Researcher: The target is a bacterial putative restriction endonuclease domain-containing protein: MHRLSPCGSLRPGCGREMGAVRDTMEFIQGAPVFAVEVRSKSNYGPAAEGAMAAKRVDYFAAGTQVVWDVDLLGADVVRVHRASDPDRPRGYRRGERAEAEPALPGWSMPVDELFP

The starting minibinder is: MLKRIARIYIIKFVELAGENGRIYFYIRKDSLTIELYDENNRPPARFTVPPEDSLERIYEILDEFE

A model of the two together, with the target as the first chain:
Amino acid sequence: MHRLSPCGSLRPGCGREMGAVRDTMEFIQGAPVFAVEVRSKSNYGPAAEGAMAAKRVDYFAAGTQVVWDVDLLGADVVRVHRASDPDRPRGYRRGERAEAEPALPGWSMPVDELFP
Amino acid sequence: MLKRIARIYIIKFVELAGENGRIYFYIRKDSLTIELYDENNRPPARFTVPPEDSLERIYEILDEFE
Repeated sequence: MHRLSPCGSLRPGCGREMGAVRDTMEFIQGAPVFAVEVRSKSNYGPAAEGAMAAKRVDYFAAGTQVVWDVDLLGADVVRVHRASDPDRPRGYRRGERAEAEPALPGWSMPVDELFP
Repeated sequence: MLKRIARIYIIKFVELAGENGRIYFYIRKDSLTIELYDENNRPPARFTVPPEDSLERIYEILDEFE
């Protein structure tokens, strides 16, 4: 609740300076509350990690609460990044249930369901 | 509130798109919108659902496509 928006004060540029991600990611209705990103084989290595981290910064700056990094080839199949602590993801493996708190309160799904 | 629907969309999308796909969930007081982007889908597939009346209808629609 601590994103104090200038819009509450009727200042010039109200609301438009707050979400740089809007122009970069072309969000249709403001930022999604929960975003799922599925990796491709080419999205590995330090450059890829940096690009995905920068994208997460943009998501959270726009108001997204949770981003899943889905890596079907990795040990941590789902990494859950939260706006409240974006650099400390929670990883979930086969046999576990992944969650999207606080974006989908009380919700989880088995990681195994992501596999045929 | 639309927890099963999120799960079903994630499962189907990961299965169908495979790579560089994105799923966006927009939850508002009055609606849920889900957008599905894949590598080749420039306009997303988009579904907008009212919060309560649409849960059962979405489940019915998704079950028919199972």

Modeller: All structures here are predicted, and every binding outcome is computed from them rather than measured.

Researcher: What does G21→E + Y24→I + F25→H do to the binder's first strand?

Modeller: Binder G21 pairs backbones with target V38, Y24 packs against target P32, A35 and Y59, hydrogen-bonding to the last, and F25 pairs with target V33 and F34. Predicted binding is reduced, so the starting design remains the parent. No reliable pose emerges; losing two aromatic side chains may weaken packing along the strand.

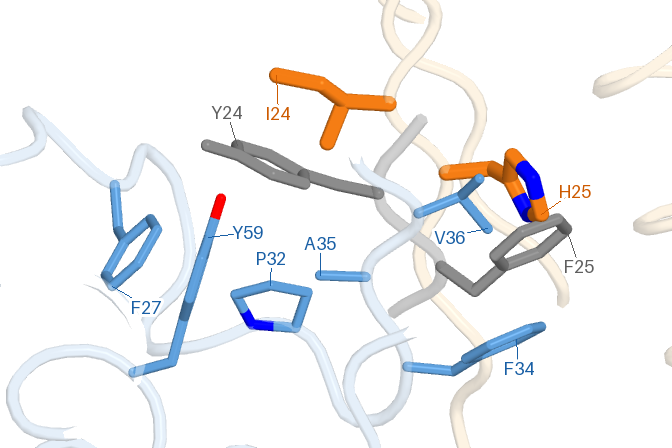
Y24→I and F25→H overlaid on the earlier pose near target P32, F34 and Y59, with old side chains gray, new ones orange and target residues blue. Each close-up shows one of several predicted models, with close polar atoms joined by dashes; the text goes by what most predictions agree on, which may be fewer bonds.

Researcher: And I11→R + E19→M + E35→N?

Modeller: In the binder, first-helix I11 lies against target M109 and E113, loop residue E19 against target S40, and second-strand E35 grazes target I28. Predicted binding is essentially unchanged, and the parent stays. In a shifted pose, R11 keeps target E113, while M19 and N35 brush target V38 and Q29, respectively. The original side chains seem dispensable here.

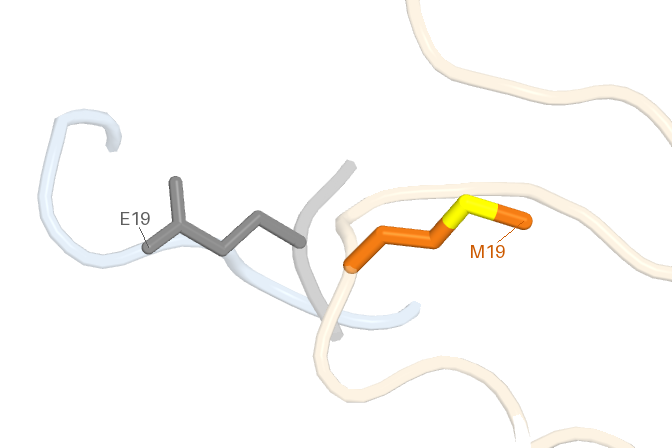
E19→M, with the old binder overlaid on the new pose and no target residue close enough to draw.

Researcher: What about P50→Y + I61→L?

Modeller: Neither binder residue, P50 in a loop or I61 in the second helix, holds a steady contact. Predicted binding is greatly improved, and this design becomes the parent. The pose shifts: Y50 packs against target R22 and hydrogen-bonds to its backbone, while L61 grazes target M18 and G19. On the binder's third strand, A45 and F47 now meet target M18, and R46 forms a salt bridge with target E17. Tyrosine may supply an anchor that proline cannot, though neither replacement is tested alone.

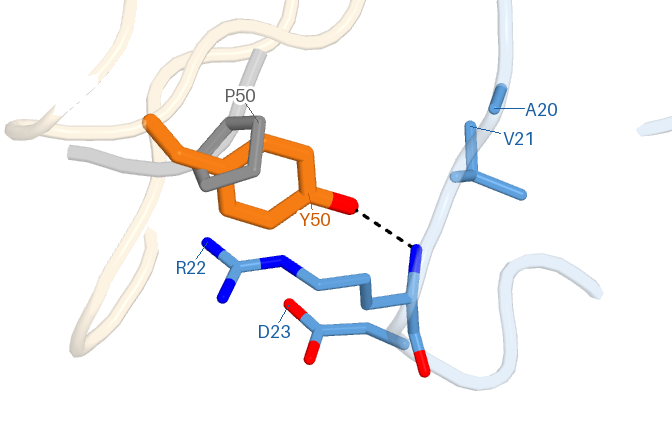
P50→Y near target A20, V21, R22 and D23, with the old binder overlaid on the new pose.

Researcher: How does I23→V + Y24→M + Y26→V + R46→I fare?

Modeller: Binder I23 pairs with target V36, Y24 bonds to target Y59, and Y26 covers target I28, A31 and P32. Besides its salt bridge, binder R46 pairs backbones with target R16 and M18. The design scores far below the parent. Its placement is uncertain, but losing both rings and the positive charge plausibly weakens two contact patches.

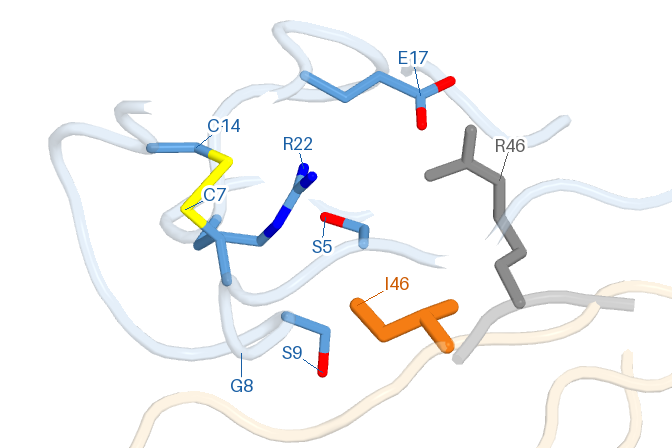
R46→I with target C7, G8, E17 and R22.

Researcher: What happens with G18→A + Y24→H + Y50→F?

Modeller: Binder loop residue G18 skims target R39, Y24 bonds to target Y59, and Y50 to the backbone of target R22. This design is predicted to bind much more weakly. There is no dependable pose to inspect. Phenylalanine lacks tyrosine's hydrogen-bonding hydroxyl, which is one possible cause.

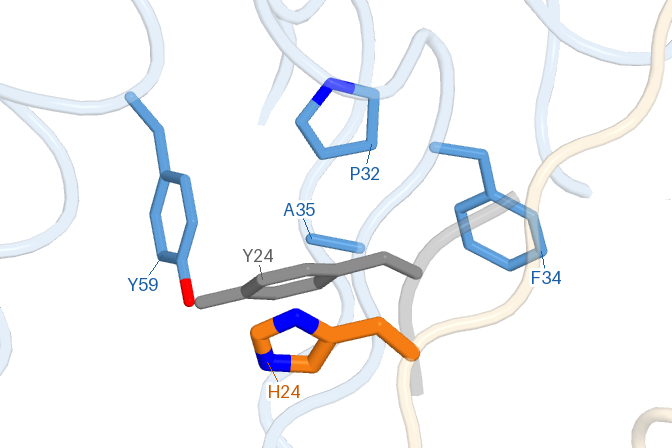
Y24→H overlaid on the earlier pose beside target P32, F34, A35 and Y59.

Researcher: And K3→R + I11→F + Y26→D + A45→L?

Modeller: Binder K3, in the first helix, rests on target W107, I11 on target M109 and E113, Y26 on target I28, A31 and P32, and A45 on target M18. The modelled interface deteriorates sharply, leaving no trustworthy pose. A charged aspartate probably suits the nonpolar patch under Y26 poorly.

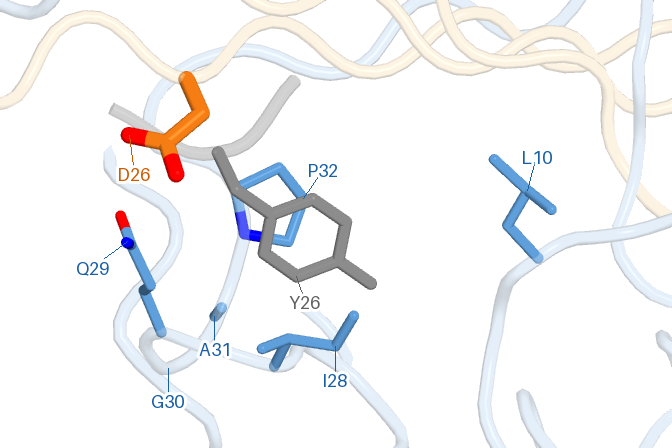
Y26→D with target I28, A31 and P32.

Researcher: What comes of A6→S + R46→L + F47→D?

Modeller: Binder A6 touches target W107, while R46 and F47 hold the target's R16 to M18 stretch. Predicted binding is greatly reduced. The new contacts cannot be placed, but leucine cannot form the salt bridge, and the other replacements put polar groups where nonpolar packing is probably useful.

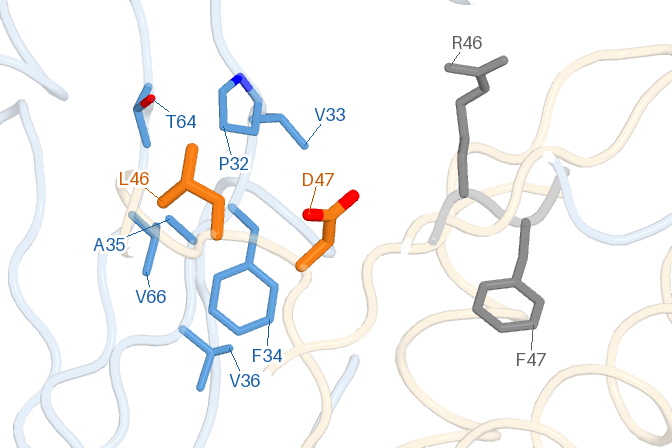
R46→L and F47→D overlaid on the earlier pose, with target P32, V33, F34 and V36.

Researcher: How about A6→V + G18→A + I27→P + F65→Y?

Modeller: Binder A6 meets target W107, and first-strand I27 meets target V33 and L104. G18 only brushes target R39, as second-helix F65 does target R16 and M18. The design scores far above the parent and takes its place. V6 reaches both target L104 and W107, P27 keeps target V33, A18 has no steady contact, and Y65 stays peripheral. Binder F13, Y26 and T33 gain contacts with target V38, G8 and I28, respectively, while N20 loses its backbone bond to target V38. Fuller hydrophobic packing by valine may contribute, though the credit cannot be divided.

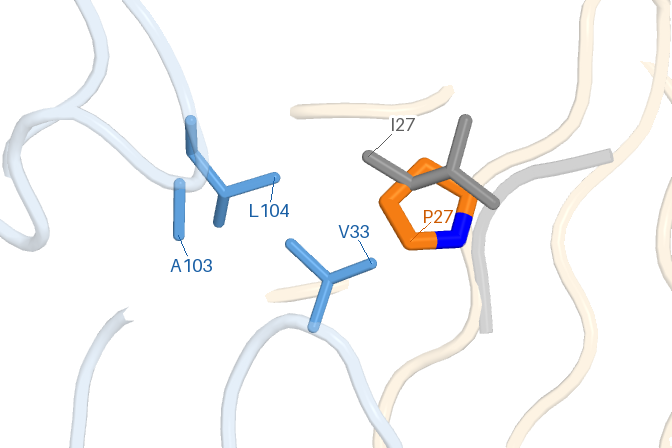
I27→P with target V33, A103 and L104.

Researcher: What does F25→N + S31→K do?

Modeller: Binder F25 adds packing against target F34 and V36 to its backbone pairing; second-strand S31 skims target D23. The design is far inferior by the score. No pose is well defined, but a small polar asparagine probably cannot replace the ring on that hydrophobic surface.

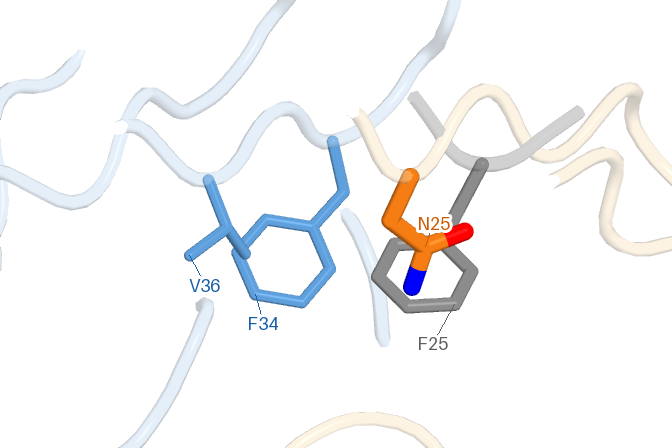
F25→N with target F34 and V36.

Researcher: And F25→Y + Y26→F + E64→A?

Modeller: Binder F25 sits on target F34 and V36, Y26 bonds to the backbone of target G8, and second-helix E64 grazes target R16 and M18. Predicted binding is strongly reduced. The binder shifts, Y25 packs against target L104 instead, F26 keeps only target P32, and A64 has no steady contact. Binder I10 loses target F34 and W107, although binder R22 gains a salt bridge with target E37. A hydroxyl may be unwelcome at position 25 yet useful at 26.

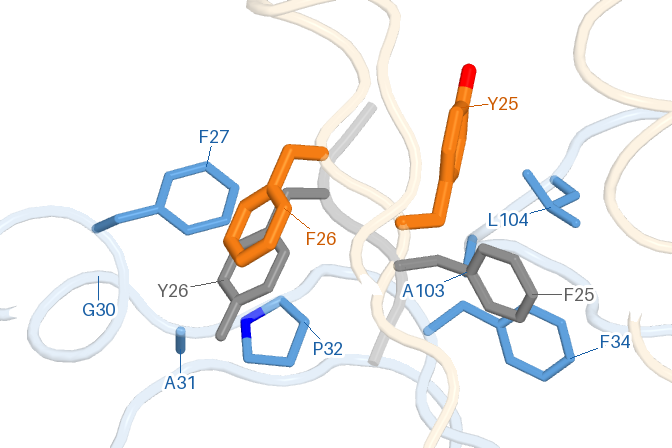
Y26→F and F25→Y with target A31, P32, F34 and L104.

Researcher: What about A17→V + R22→Y + Y24→H?

Modeller: Binder loop residue A17 has no steady partner. Binder R22 lies against target E37 but near the similarly charged target K55, and Y24 contacts target P32, A35 and Y59. This design is predicted to bind more tightly and becomes the parent. V17 reaches target V38, Y22 keeps target E37, and H24 keeps target P32 and the hydrogen bond to Y59. Binder N20 gains target S40 and N43, while Y26 loses its bond to target G8. Added packing and relief of charge repulsion are plausible reasons. With A18 and H24 both now carried forward, suspicion for their earlier setback falls on Y50→F, although the backgrounds differ.

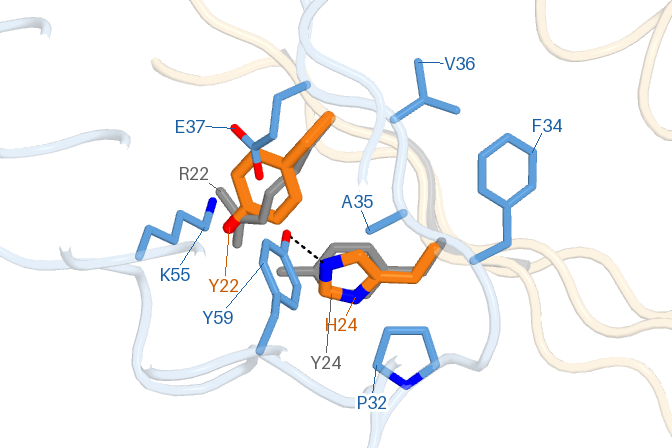
Y24→H and R22→Y with target P32, E37, K55 and Y59.

Researcher: How does F13→L + H24→L + P43→L + P44→R compare?

Modeller: Binder F13, in the first helix, touches target V38, and H24 bonds to target Y59. In a binder loop, P43 grazes target R16, while P44 pairs with that residue's backbone and rests on target L10. The modelled interface deteriorates greatly. In a shifted pose, L13 and R44 lose contact, L43 brushes target C14, and L24 packs without the hydrogen bond. Binder R46 loses its backbone pairing, suggesting that the prolines help position the third strand.

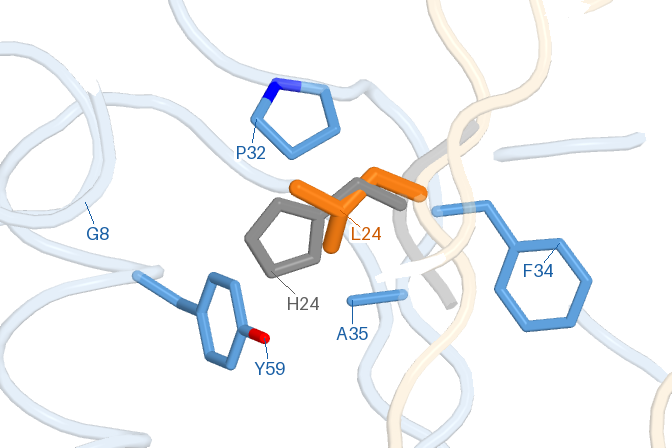
H24→L with target P32, A35 and Y59.

Researcher: And F25→L + E35→Q + E64→D?

Modeller: Binder F25 covers target F34 and V36, E35 hydrogen-bonds to the backbone of target L10, and E64's backbone bonds to target R16. The design scores far below the parent. L25 retains the strand pairing and target F34 but loses V36, while Q35 and D64 make only glancing contacts. Several conservative changes apparently add up to a substantial loss.

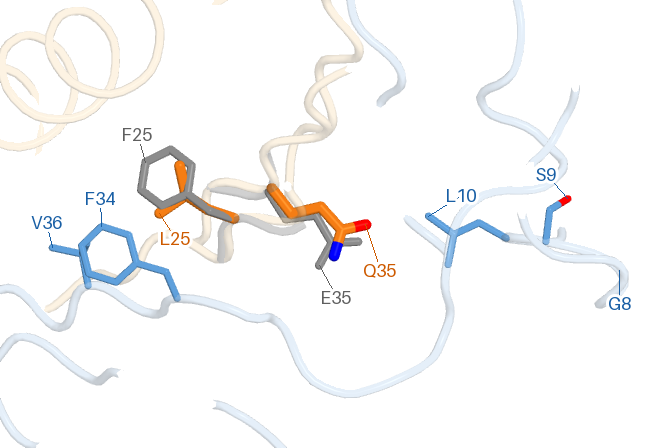
F25→L and E35→Q with target L10, F34 and V36.

Researcher: What happens with G21→Y + I23→H + F25→E?

Modeller: These binder residues pair backbones with target V38, V36, and V33 and F34, respectively. Predicted binding is greatly reduced, with no credible pose. Bulk in place of glycine, and polar groups against hydrophobic target residues, could each disrupt the pairing.

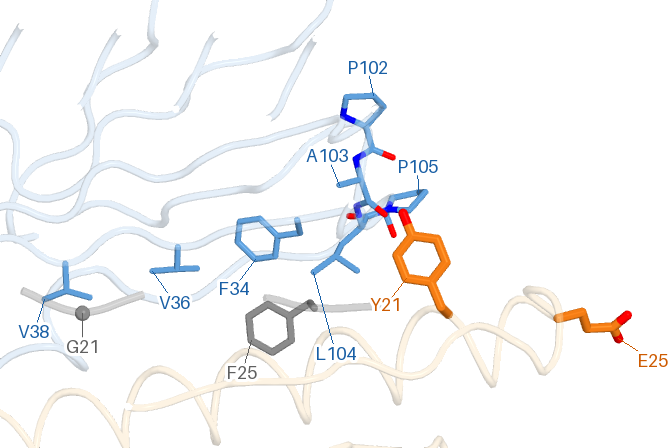
G21→Y and F25→E overlaid on the earlier pose near target F34, V36, V38 and L104.

Researcher: How about F13→W + Y37→W + P44→D + Y65→F?

Modeller: Binder F13 meets target V38, second-strand Y37 bonds to the backbones of target C7 and G8, P44 holds target L10 and R16, and Y65 skims target R16 and M18. This design is predicted to bind far more weakly. W13 keeps its contact as the pose moves, but the other three disengage, and binder R46 loses its salt bridge. Losing Y37's hydroxyl or P44's rigidity may loosen this side of the interface.

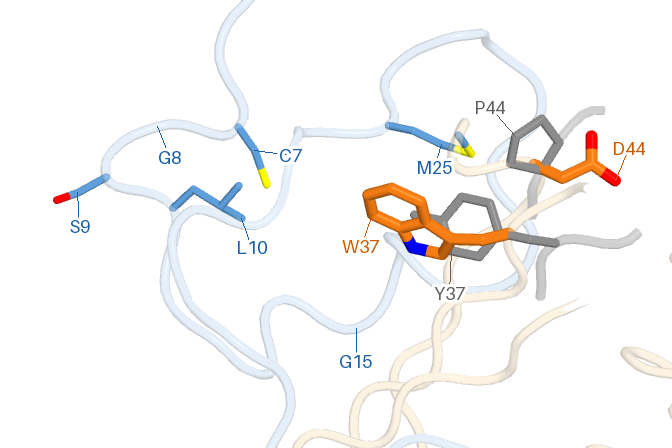
Y37→W and P44→D with target C7, G8 and L10.

Researcher: What does K3→Y + P27→A + A45→V give?

Modeller: Binder K3 contacts target W107 and bonds to the backbone of target P105; P27 touches target V33, and A45 target M18. The design is inferior by the score. Y3 packs against target L104, P105 and W107 but lacks the P105 bond, A27 hardly reaches target V33, and V45 keeps target M18. Binder Y50 also loses its bond to target R22, so the extra packing seemingly fails to offset the losses.

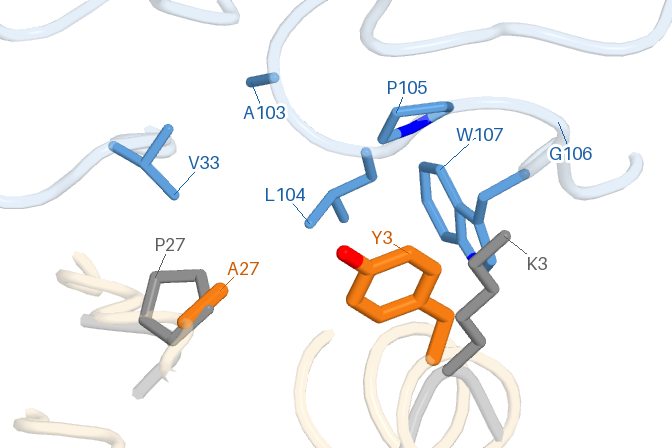
K3→Y and P27→A with target V33, P105 and W107.

Researcher: And F13→L + Y22→R + P44→Y + Y50→P?

Modeller: In that order, these binder residues rest on target V38, E37, L10 and R22. Predicted binding is sharply reduced, and the pose is unresolved. Two replacements undo earlier changes, probably restoring repulsion near target K55 and removing the anchor on target R22.

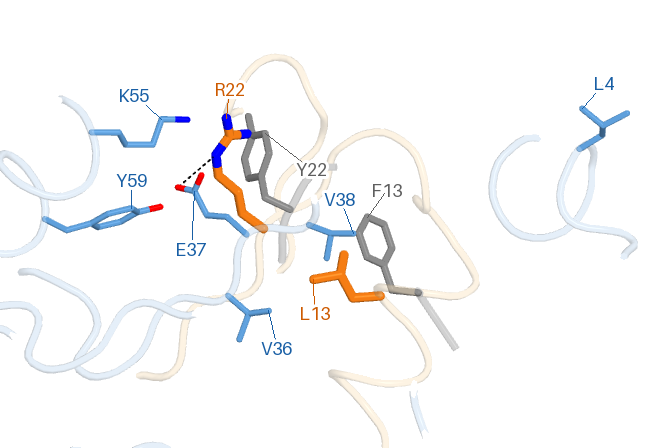
Y22→R and F13→L with target E37, V38 and K55.

Researcher: How does I10→V + R28→K + E35→I + P44→R fare?

Modeller: Binder I10 nestles among target F34, V36, W68, W107 and M109. First-strand R28 grazes target I28, while E35 and P44 hold target L10. The modelled interface deteriorates severely. The binder moves: V10 keeps only target M109, K28 brushes target F27, I35 meets target I28, and R44 has no steady partner. Valine may underfill the hydrophobic pocket, though replacing P44 again coincides with lost third-strand contacts.

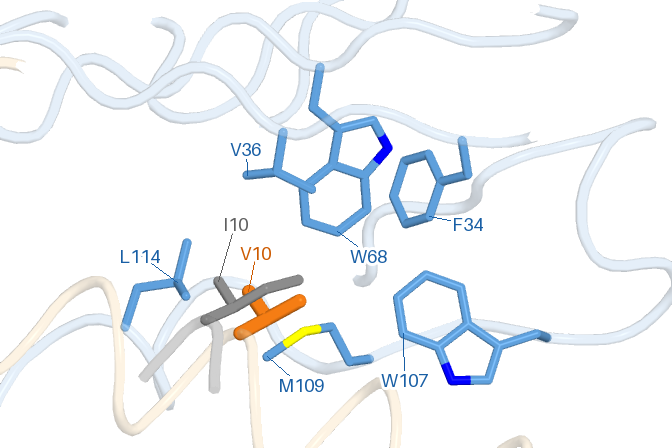
I10→V with target F34, V36, W68, W107 and M109.

Researcher: What about R28→Q + A45→L + Y50→R + L61→F?

Modeller: Binder A45 touches target M18 and Y50 holds target R22; R28 lightly contacts target I28, as L61 does target M18 and G19. The design scores far below the parent. In the altered pose, only L45 of the four keeps contact, and binder P44 and R46 lose their backbone pairing. Arginine at position 50 may be repelled by target R22, and the larger residues may displace the third strand.

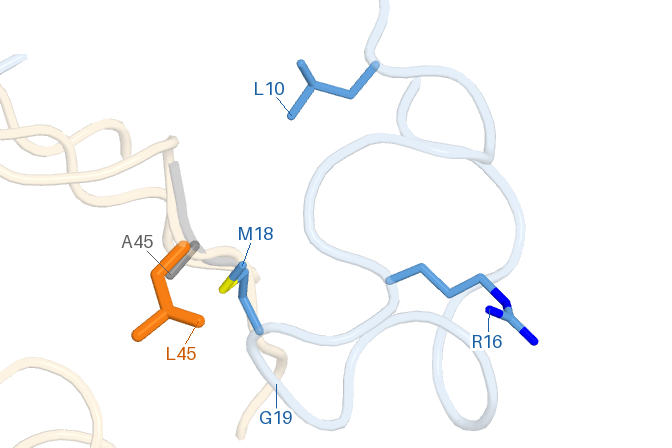
A45→L with target L10, R16, M18 and G19.

Researcher: Which design is best overall?

Modeller: The one carrying A6→V + A17→V + G18→A + R22→Y + Y24→H + I27→P + P50→Y + I61→L + F65→Y. It has a confidently modelled interface and is predicted to bind far more tightly than the start: MLKRIVRIYIIKFVELVAENGYIHFYPRKDSLTIELYDENNRPPARFTVYPEDSLERIYELLDEYE

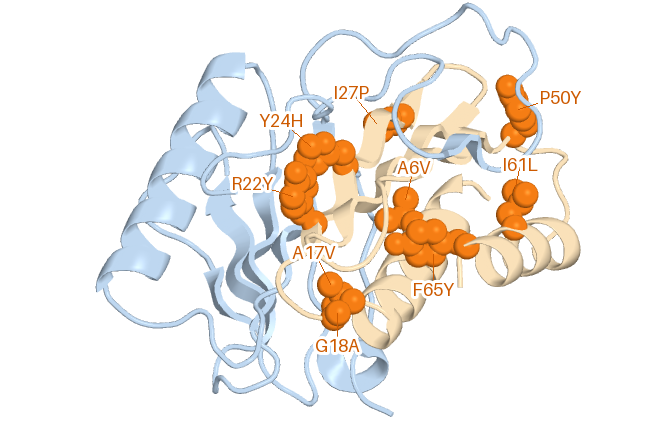
The final complex, with the target pale blue, the binder pale orange and side chains that differ from the start as orange spheres.

Researcher: What does this target want from a binder?

Modeller: The replacements come in groups, so individual preferences are inferences. The predictions favor a binder strand paired along target V33 to V38, with glycine at 21, an uncharged ring at 22, isoleucine at 23, a hydrogen-bonding ring at 24, phenylalanine at 25 and tyrosine at 26. They favor hydrophobic binder V6 and I10 around target W107, with K3 hydrogen-bonding alongside, and F13 and V17 against target V38.

At the second patch, they favor binder E35 and Y37 bonding to the target's C7 to L10 loop, P44 and positively charged R46 along target R16 to M18, and Y50 on target R22. They disfavor polar replacements at binder position 25, shortening I10, replacing P44, and losing either R46's charge or Y50's hydroxyl.